# Nanobody swaps against an ArsR-family transcriptional regulator

The target was a DNA-binding transcriptional regulator of the ArsR family from Micrococcaceae, possibly one domain of a longer protein. Regulators of this family typically switch genes on or off in response to metal ions or other signals. The binder was a nanobody. Structures and binding changes alike were computed, the latter judged from how a structure prediction model rated the interface, and nothing was measured in the lab.

Target sequence: MPERERSELVITDAQAIRAMAHRLRLEVIDELFASQTPATATELAHRFGGTPSAMSYHLRALEKWGFVQRSSGTDGTDQRERRWQATAQSVRVGEGVAASALLGSTLIEIQFGQVLDRINAAMRQVNLVGEKGSPSMFISTTKLKLSESQRKLFAEDYQTLVDKYRQLGEDSDQQASYLHTVFVPDDPGEVSTEDSPS

Starting nanobody: QVQLQESGGGLVQAGGSLRLSCAASGNTGGINIMGWYRQAPGKERELVAGINSGGILQYADSVKGRFTISRDNAKNTVYLQMNSLKPEDTAVYYCAVGESSPMGNTNNYDYWGQGTQVTVSS

Folding the sequences together gives this model.
């Protein structure tokens, strides 16, 4: 069998950002790209809410933009729903997206709402299981004093680290963990002179 | 009824750069996806990069960070800027266009170019 090349989607247009800025669409993207496992609209609706009809609508919208595709059906029986899968192994927002379009969208608000929801669900699950020796979550805040060139190196190292573990787990049936990372300057006007051309 | 004209291939030293171009002409109004595929001797044709009309790009992991795809809709032309070239990038590069939306499936491309050779010497 031919081995497919691994690939990454890069979003460079504000309209595509607005198209994904919907709670259910983000949940579906996160799930399908993380799992790399095809799913039906019914399965996704059961997990993330909404009706199968509403989920199919969101999946078709995501298909139009190129985020998801129909899996090659094995038999296409009348009793089987279409299975949907990610079009690539990973997805990111490209460096060319205007900051005002990203900041002016509801995408950031929806994403942090989802992060809070996942934290609350994890806390409830730890309390219910109540079992020792099962660390499932950590939160940390760290201040880094980096020059502009060191920030670029850090971003590259961070992405390399994440890519390594994504690839190691791609065919695993282990329970997934979500990694949410925010790296922002403390004072946007402060710049290290190390990278200054003068 | 779409014709594709590729240009920009050739021989280059490792670490060098090339820029491929592919102009589409004819009945181009339905084109959504445009892409570059490559085929090395003894290997199957594989995606290098794709771009759709909605501004979503797709890059093979082997070229991400080194290659950049872009398009000029007014000219119906797709470009592939290839930087930091390696001998492993040696292949025939094919331009392709299609009306469908997923870019990583060769069956979604309705028209293919003749190919342009890229050779990267060590």
């Amino acid at each position: 069998m031919p081995e497919r090349e691994r690939s990454e989607l890069v979003i460079t247009d504000a309209q595509a950002i607005r198209a994904m800025a919907h709670r259910l669409r983000l949940e579906v993207i996160d799930e399908l790209f993380a799992s790399q496992t095809p799913a039906t609209a019914t399965e996704l609706a059961h997990r993330f809410g909404g009706t199968p009809s509403a989920m199919s609508y969101h999946l078709r919208a995501l298909e139009k933009w190129g985020f998801v595709q129909r899996s090659s059906g094995t038999d296409g029986t009348d009793q089987r729903e279409r299975r949907w899968q990610a079009t690539a192994q990973s997805v990111r927002v490209g460096e060319g997206v205007a900051a005002s379009a990203l900041l002016g969208s509801t995408l950031i608000e929806i994403q942090f709402g989802q992060v809070l929801d996942r934290i609350n669900a994890a806390m409830r699950q730890v309390n219910l299981v109540g079992e020792k020796g099962s660390p499932s979550m950590f939160i940390s805040t760290t201040k880094l004093k980096l020059s502009e060139s060191q920030r670029k190196l850090f971003a590259e190292d961070y992405q390399t680290l994440v890519d390594k573990y994504r690839q190691l787990g791609e065919d695993s049936d282990q329970q997934a963990s979500y990694l949410h990372t925010v790296f922002v300057p403390d004072d946007p006007g402060e710049v290290s002179t190390e990278d200054s051309p003068s | 009824q779409v014709q594709l004209q590729e240009s920009g291939g050739g021989l280059v030293q490792a670490g060098g750069s090339l820029r491929l171009s592919c102009a589409a002409s004819g009945n181009t109004g339905g084109i959504n996806i445009m892409g570059w595929y490559r085929q090395a001797p003894g290997k199957e044709r594989e995606l290098v990069a794709g771009i759709n009309s909605g501004g979503i790009l797709q890059y093979a992991d082997s070229v991400k960070g080194r290659f950049t795809i872009s398009r000029d809709n007014a000219k119906n032309t797709v470009y592939l800027q290839m930087n930091s070239l390696k001998p492993e990038d040696t292949a025939v590069y094919y331009c392709a266009v299609g009306e469908s939306s997923p870019m990583g499936n060769t069956n979604n491309y309705d028209y293919w170019g003749q190919g342009t050779q890229v050779t990267v010497s060590s």

Residues are numbered sequentially along each chain. The site combined the target's N-terminal segment (Pro2 to Ala16), the stretch from Glu63 to Gln69, and Thr87 with Ala88. In the starting model, the nanobody's CDR2 and the framework just after it ran along the target's Ser7 to Ile11 strand. Nanobody Leu57, Tyr59 and Asp61 made backbone-to-backbone hydrogen bonds with target Val10, Glu8 and Arg6. Nanobody Ile56 sat among greasy target side chains, Lys64 formed a salt bridge with target Glu8, and CDR3 touched the target near Glu63 and Gln69.

## 1. Ile56Leu/Ser100Asn

This mutant joined a CDR2 swap, Ile56Leu, to a CDR3 swap, Ser100Asn. Together they were predicted to improve binding, and both were carried into the working design. Ile56 had packed against target Leu9, Ala16, Trp65 and Phe67; Leu56 kept Leu9 and Phe67 and added Ile11 and Gly66. Residue 100 had no steady target contact before or after, while nanobody Pro102 gained contact with target Thr87. Leucine's differently branched side chain may suit this greasy patch better, but the two swaps were not separated.

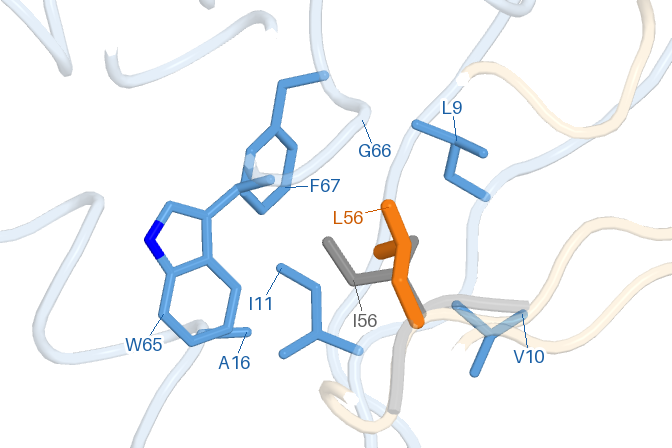
Close-up of Ile56Leu (old side chain gray, new one orange, target residues blue) with target Leu9, Val10, Ile11, Ala16, Trp65, Gly66 and Phe67. Throughout, dashed lines are the polar contacts of just the one model drawn; the text goes by what most predictions agree on, which may be fewer bonds.

## 2. Leu57Phe

Leu57Phe put an aromatic ring in the middle of CDR2. The predicted effect was strongly negative, and the working design stayed as it was. Leu57 had paired with target Val10 through its backbone and rested its side chain on target Thr12. With phenylalanine, the model could not place the interface reliably, so there were no new contacts to read. The larger, rigid ring may not fit the space leucine occupied.

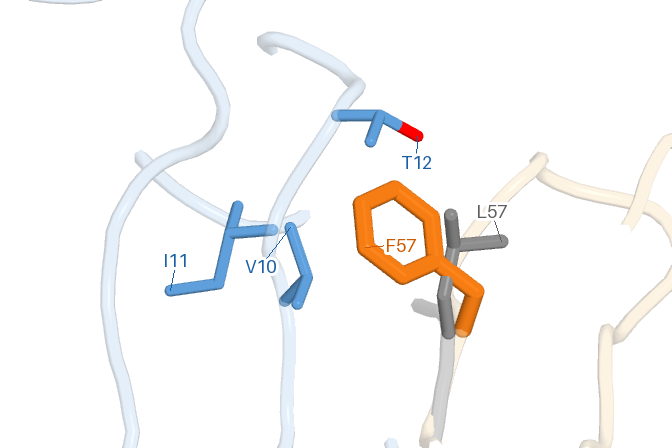
Close-up of Leu57Phe, laid onto the earlier design's pose, with target Val10, Ile11 and Thr12.

## 3. Leu57Glu

Leu57Glu placed a negative charge at the same position. Predicted binding was greatly reduced, and the swap was dropped. The leucine's contacts with target Val10 and Thr12 had no dependable replacement in the model. A likely reason is that a charged side chain is poorly suited to a spot beside greasy Val10.

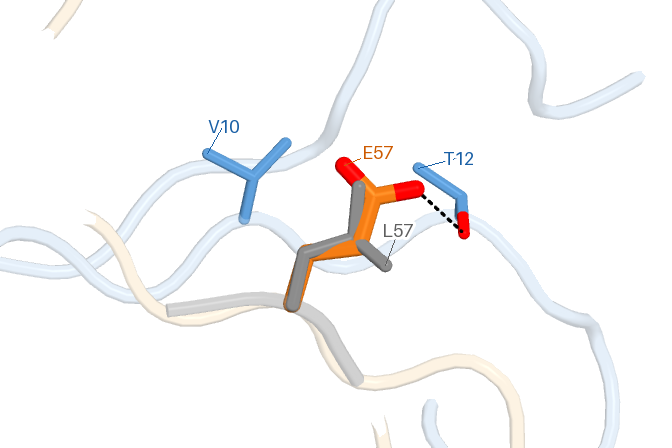
Close-up of Leu57Glu with target Val10 and Thr12.

## 4. Tyr59Arg

Tyr59Arg exchanged an aromatic CDR2 residue for a positively charged one. The modelled interaction became weaker, though it did not collapse, and the working design kept Tyr59. The backbone pairing with target Glu8 survived, and Arg59 added a salt bridge to that residue. In return, the tyrosine's packing on target Val10 was lost, although nanobody Leu57 now touched Val10. Pro102 moved from target Gln69 and Thr87 to Lys64 and Gly66. Arg59 also came close to target Arg92, and repulsion between these like charges may have offset the salt bridge.

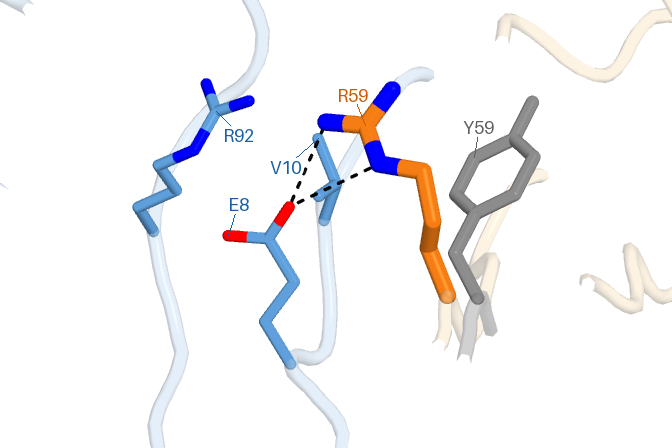
Close-up of Tyr59Arg with target Glu8, Val10 and Arg92.

## 5. Gln58Arg

Gln58Arg replaced a neutral polar side chain with a longer, charged one. It was predicted to impair binding severely and was not kept. Gln58 had been busy: its side chain hydrogen-bonded to target Ser7 and to the backbone of target Thr87, and it packed on Ser7 and Leu9. The arginine mutant had no trustworthy modelled pose. Its extra length and charge may be hard to accommodate where glutamine fitted closely.

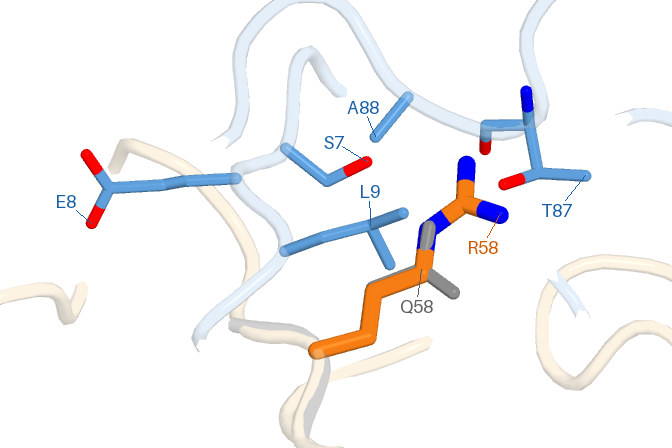
Close-up of Gln58Arg, laid onto the earlier design's pose, with target Ser7, Glu8, Leu9, Thr87 and Ala88.

## 6. Leu57Pro/Pro102Gly

Here Leu57Pro in CDR2 was combined with Pro102Gly in CDR3. The pair brought a large predicted loss, and neither swap was retained. Leu57 had supplied the backbone pairing with target Val10 and contact with Thr12; Pro102 had packed on target Gln69 and Thr87. Neither new residue could be placed with any certainty. Proline's restricted backbone could well disrupt strand-like pairing, but the share due to each swap is unknown.

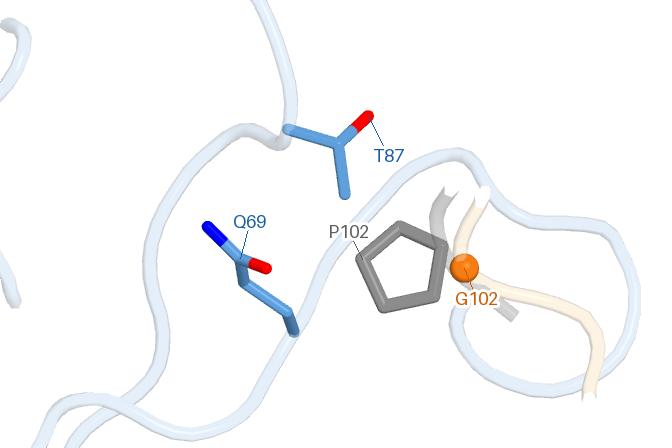
Close-up of Pro102Gly, laid onto the earlier design's pose, with target Gln69 and Thr87.

## 7. Ser101Asp

Ser101Asp introduced a negative charge into CDR3. Predicted binding fell sharply, and Ser101 remained. The serine had made only light contact with target Glu63, Lys64 and Gly66, so little was lost from the side chain itself. Repulsion from target Glu63 is a plausible cause, although neighboring Lys64 carries the opposite charge, and the model offered no reliable pose to settle it.

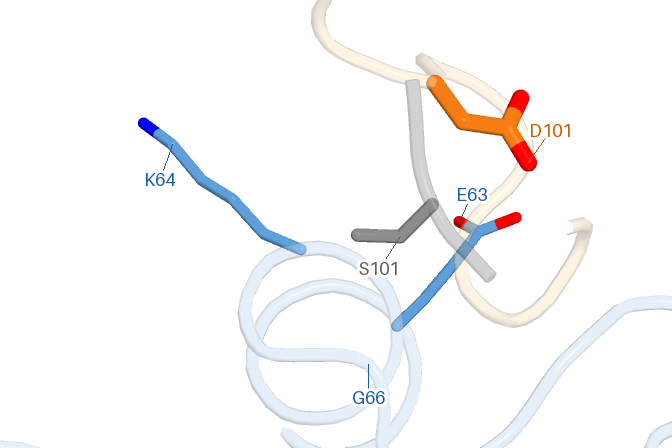
Close-up of Ser101Asp, laid onto the earlier design's pose, with target Glu63, Lys64 and Gly66.

## 8. Leu57Thr

Leu57Thr tried a smaller, more polar side chain. The predicted effect was again heavily negative, leaving the working design unchanged. Leucine's backbone pairing with target Val10 and its contact with Thr12 were no longer modelled dependably. Threonine offers less greasy surface, which may be part of the reason.

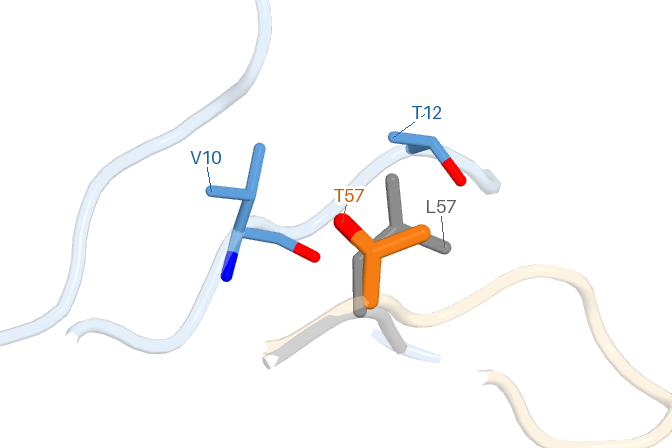
Close-up of Leu57Thr, laid onto the earlier design's pose, with target Val10 and Thr12.

## 9. Ser101Gly

Ser101Gly removed the side chain at this CDR3 position. Predicted binding was improved, and Gly101 joined the working design. In place of serine's light contacts, Gly101 made a backbone-to-backbone hydrogen bond with target Lys64. Nearby, nanobody Gly54 gained one with target Ala16, Asn100 packed on target Lys64, and Pro102 reached Glu63. With no side chain in the way, the loop may have been able to settle closer to the target.

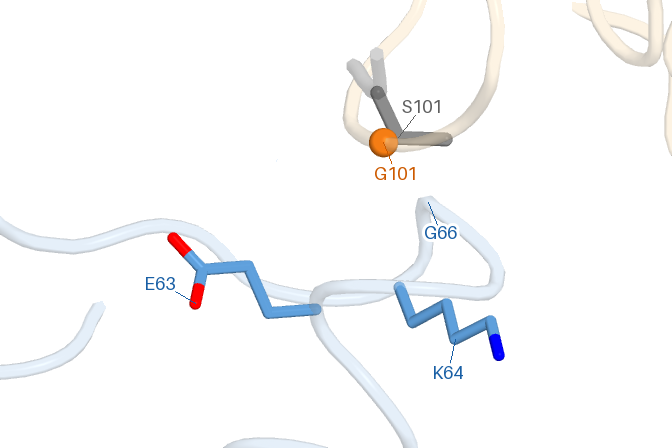
Close-up of Ser101Gly with target Glu63, Lys64 and Gly66.

## 10. Leu57Val/Gln58His

This mutant changed two neighboring CDR2 residues, Leu57Val and Gln58His. The modelled interaction became much weaker, and both swaps were discarded. Leu57 had paired with target Val10 and packed on Val10 and Thr12, while Gln58 had bonded to Ser7 and the Thr87 backbone and packed on Leu9. No firm pose replaced these contacts. Histidine's ring may be unable to reproduce glutamine's hydrogen bonds, but the result cannot be divided between the swaps.

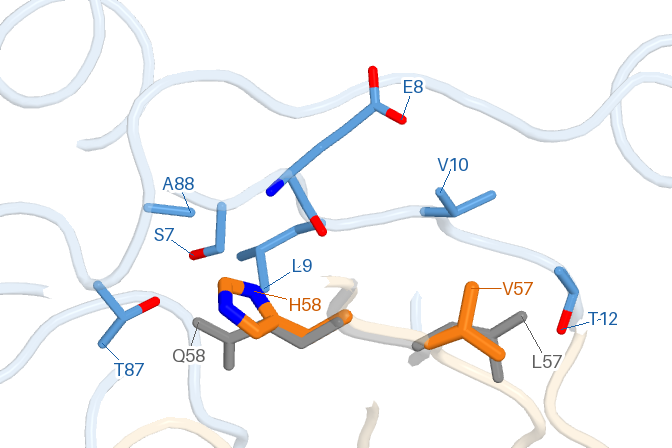
Close-up of Gln58His and Leu57Val, laid onto the earlier design's pose, with target Ser7, Glu8, Leu9, Val10, Thr12, Thr87 and Ala88.

## 11. Gly101Arg

Gly101Arg put a long, positive side chain where glycine had been. It was predicted to impair binding, and Gly101 was kept. The arginine side chain hydrogen-bonded to the backbone of target Lys64 and packed on that residue, and nanobody Ala60 touched target Glu5. However, the Gly54 pairing with Ala16, the Asn100 contact with Lys64 and the Pro102 contact with Glu63 all disappeared. Crowding two positive charges together, Arg101 and target Lys64, was probably unfavorable.

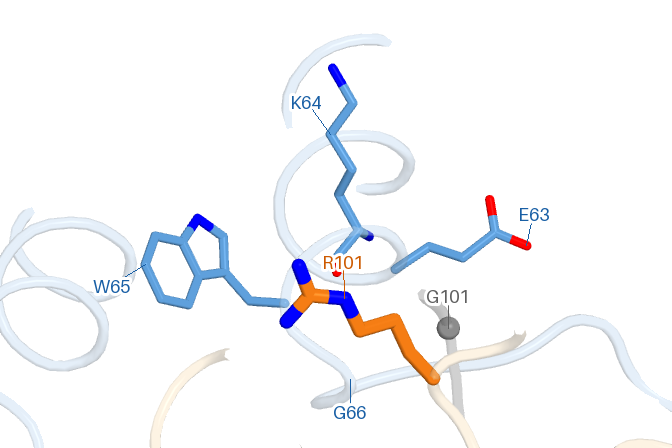
Close-up of Gly101Arg with target Glu63, Lys64, Trp65 and Gly66.

## 12. Leu57Trp

Leu57Trp installed the bulkiest natural side chain at position 57. A large drop in predicted binding followed, and the swap went no further. The leucine's pairing with target Val10 and its packing on Val10 and Thr12 gave way to an uncertain model. Tryptophan's size is the likeliest obstacle.

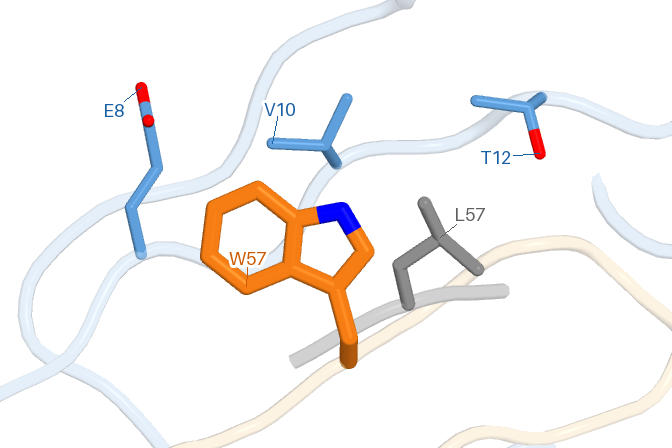
Close-up of Leu57Trp with target Glu8, Val10 and Thr12.

## 13. Leu57Tyr

Leu57Tyr offered an aromatic ring carrying a polar hydroxyl. Predicted binding was again far poorer, so Leu57 stayed. The same contacts with target Val10 and Thr12 were at stake, and none could be confirmed in the mutant. As with the other aromatic swaps here, bulk may be the problem.

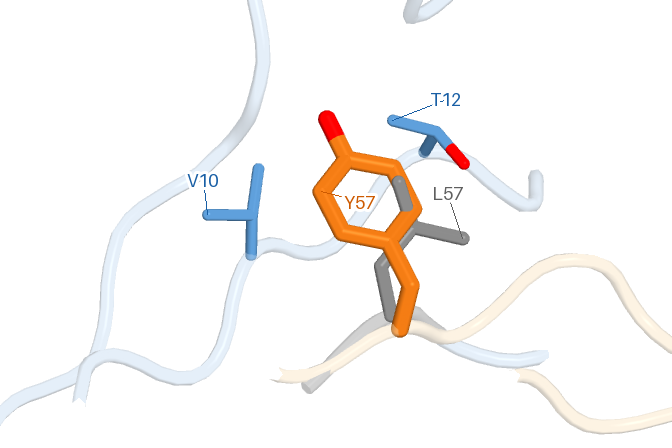
Close-up of Leu57Tyr with target Val10 and Thr12.

## 14. Leu56Ser

Leu56Ser exchanged a greasy CDR2 side chain for a small polar one. The predicted effect was severely negative, and Leu56 was retained. Leucine had packed on target Leu9, Ile11, Gly66 and Phe67. Serine is too small and polar to fill that role well, which probably explains why the modelled interface became unreliable.

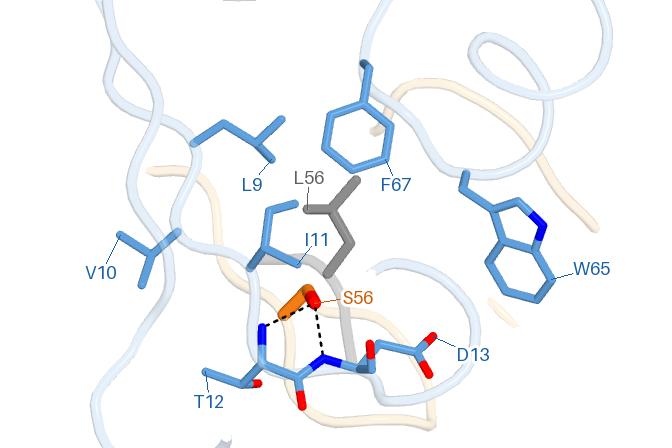
Close-up of Leu56Ser with target Leu9, Val10, Ile11, Thr12, Asp13, Trp65 and Phe67.

## 15. Gly55Asn

Gly55Asn added a polar side chain at a CDR2 glycine. Predicted binding was reduced, and the working design kept Gly55. Asn55 held one backbone hydrogen bond to target Thr12 and gained a bond to Asp13, but lost the backbone-to-backbone bond with Thr12. Backbone bonds from Gly54 to target Ala16 and from Gly101 to target Lys64 also vanished, as did Asn100's packing on Lys64. The added side chain may have kept the loops from sitting as closely.

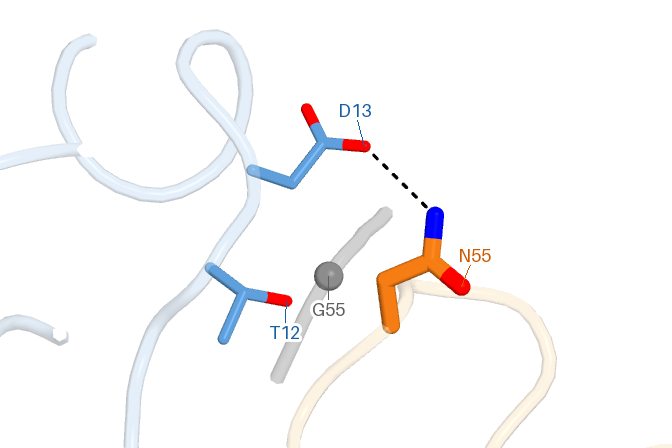
Close-up of Gly55Asn with target Thr12 and Asp13.

## 16. Gly101Gln

Gly101Gln tested a long but uncharged side chain in CDR3. Predicted binding was essentially unchanged, and the swap was not carried forward. Gln101 packed on target Gly66 but gave up glycine's backbone bond with Lys64. The Gly54 pairing with Ala16 and the contacts of Asn100 with Lys64 and Pro102 with Glu63 were lost too. The listed contacts do not explain why so many losses left the prediction level.

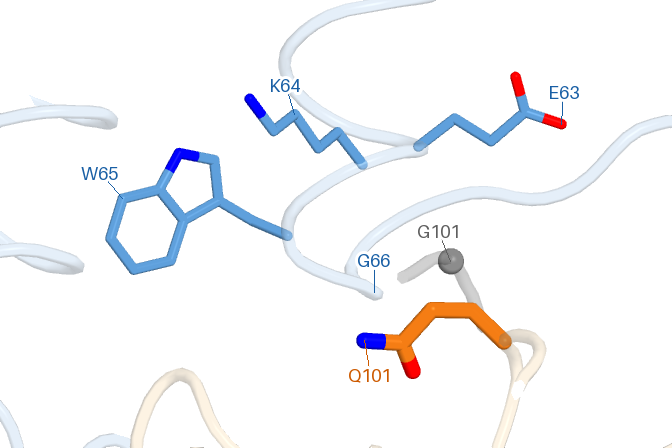
Close-up of Gly101Gln with target Glu63, Lys64, Trp65 and Gly66.

## 17. Gly104Asn

Gly104Asn gave another CDR3 glycine a polar side chain. The modelled interaction became stronger, and Asn104 entered the working design. Gly104 had made no steady contact with the target. Asn104 formed a backbone hydrogen bond to target Arg4, and its side chain bonded to the backbone of target Thr87; nanobody Ala60 also touched target Glu5. The side-chain bond, which glycine could not make, offers a reasonable explanation for the gain.

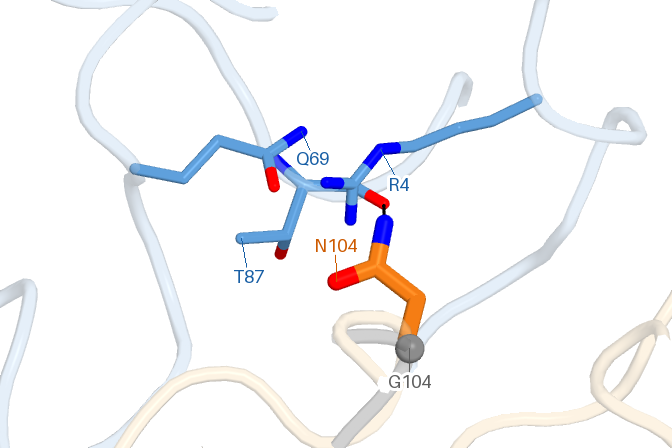
Close-up of Gly104Asn with target Arg4, Gln69 and Thr87.

## The final design

The best design overall was the last working design, carrying Ile56Leu, Ser100Asn, Ser101Gly and Gly104Asn. Its predicted binding was far better than that of the starting nanobody.

Final nanobody: QVQLQESGGGLVQAGGSLRLSCAASGNTGGINIMGWYRQAPGKERELVAGINSGGLLQYADSVKGRFTISRDNAKNTVYLQMNSLKPEDTAVYYCAVGENGPMNNTNNYDYWGQGTQVTVSS

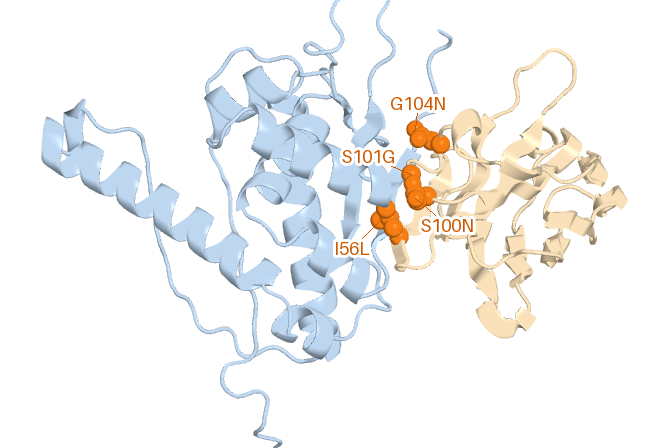
The whole final complex, with the target pale blue, the binder pale orange, and the side chains that differ from the start shown as orange spheres.

## What this target wants from a binder

The predictions favored a CDR2 that runs along the target's Ser7 to Ile11 strand. Position 57 was the least forgiving: leucine was preferred over every residue tried alone, whether aromatic, acidic or small and polar. Proline and valine also failed there, but only alongside other swaps. Position 56 called for a greasy side chain against target Leu9, Ile11 and Phe67; leucine served well and serine did not, though leucine's edge over isoleucine was never isolated from Ser100Asn.

At position 58, neutral glutamine suited target Ser7 and Thr87, and arginine was strongly disfavored; histidine was tried only with Leu57Val. Tyrosine at 59 was favored over arginine, even though arginine gained a salt bridge. Glycine at 55 was favored over asparagine, in keeping with close backbone contact at target Thr12.

In CDR3, position 101 favored having no side chain. Glutamine was tolerated, arginine was worse and aspartate much worse, so charge is best avoided there. Position 104 rewarded a polar asparagine that could reach target Thr87. Pro102 kept useful contacts, but its replacement was never tested alone. Overall, the predictions favored preserving the strand-like backbone pairing, keeping position 56 greasy, and adding polar side chains only where they find a partner without disturbing the loops.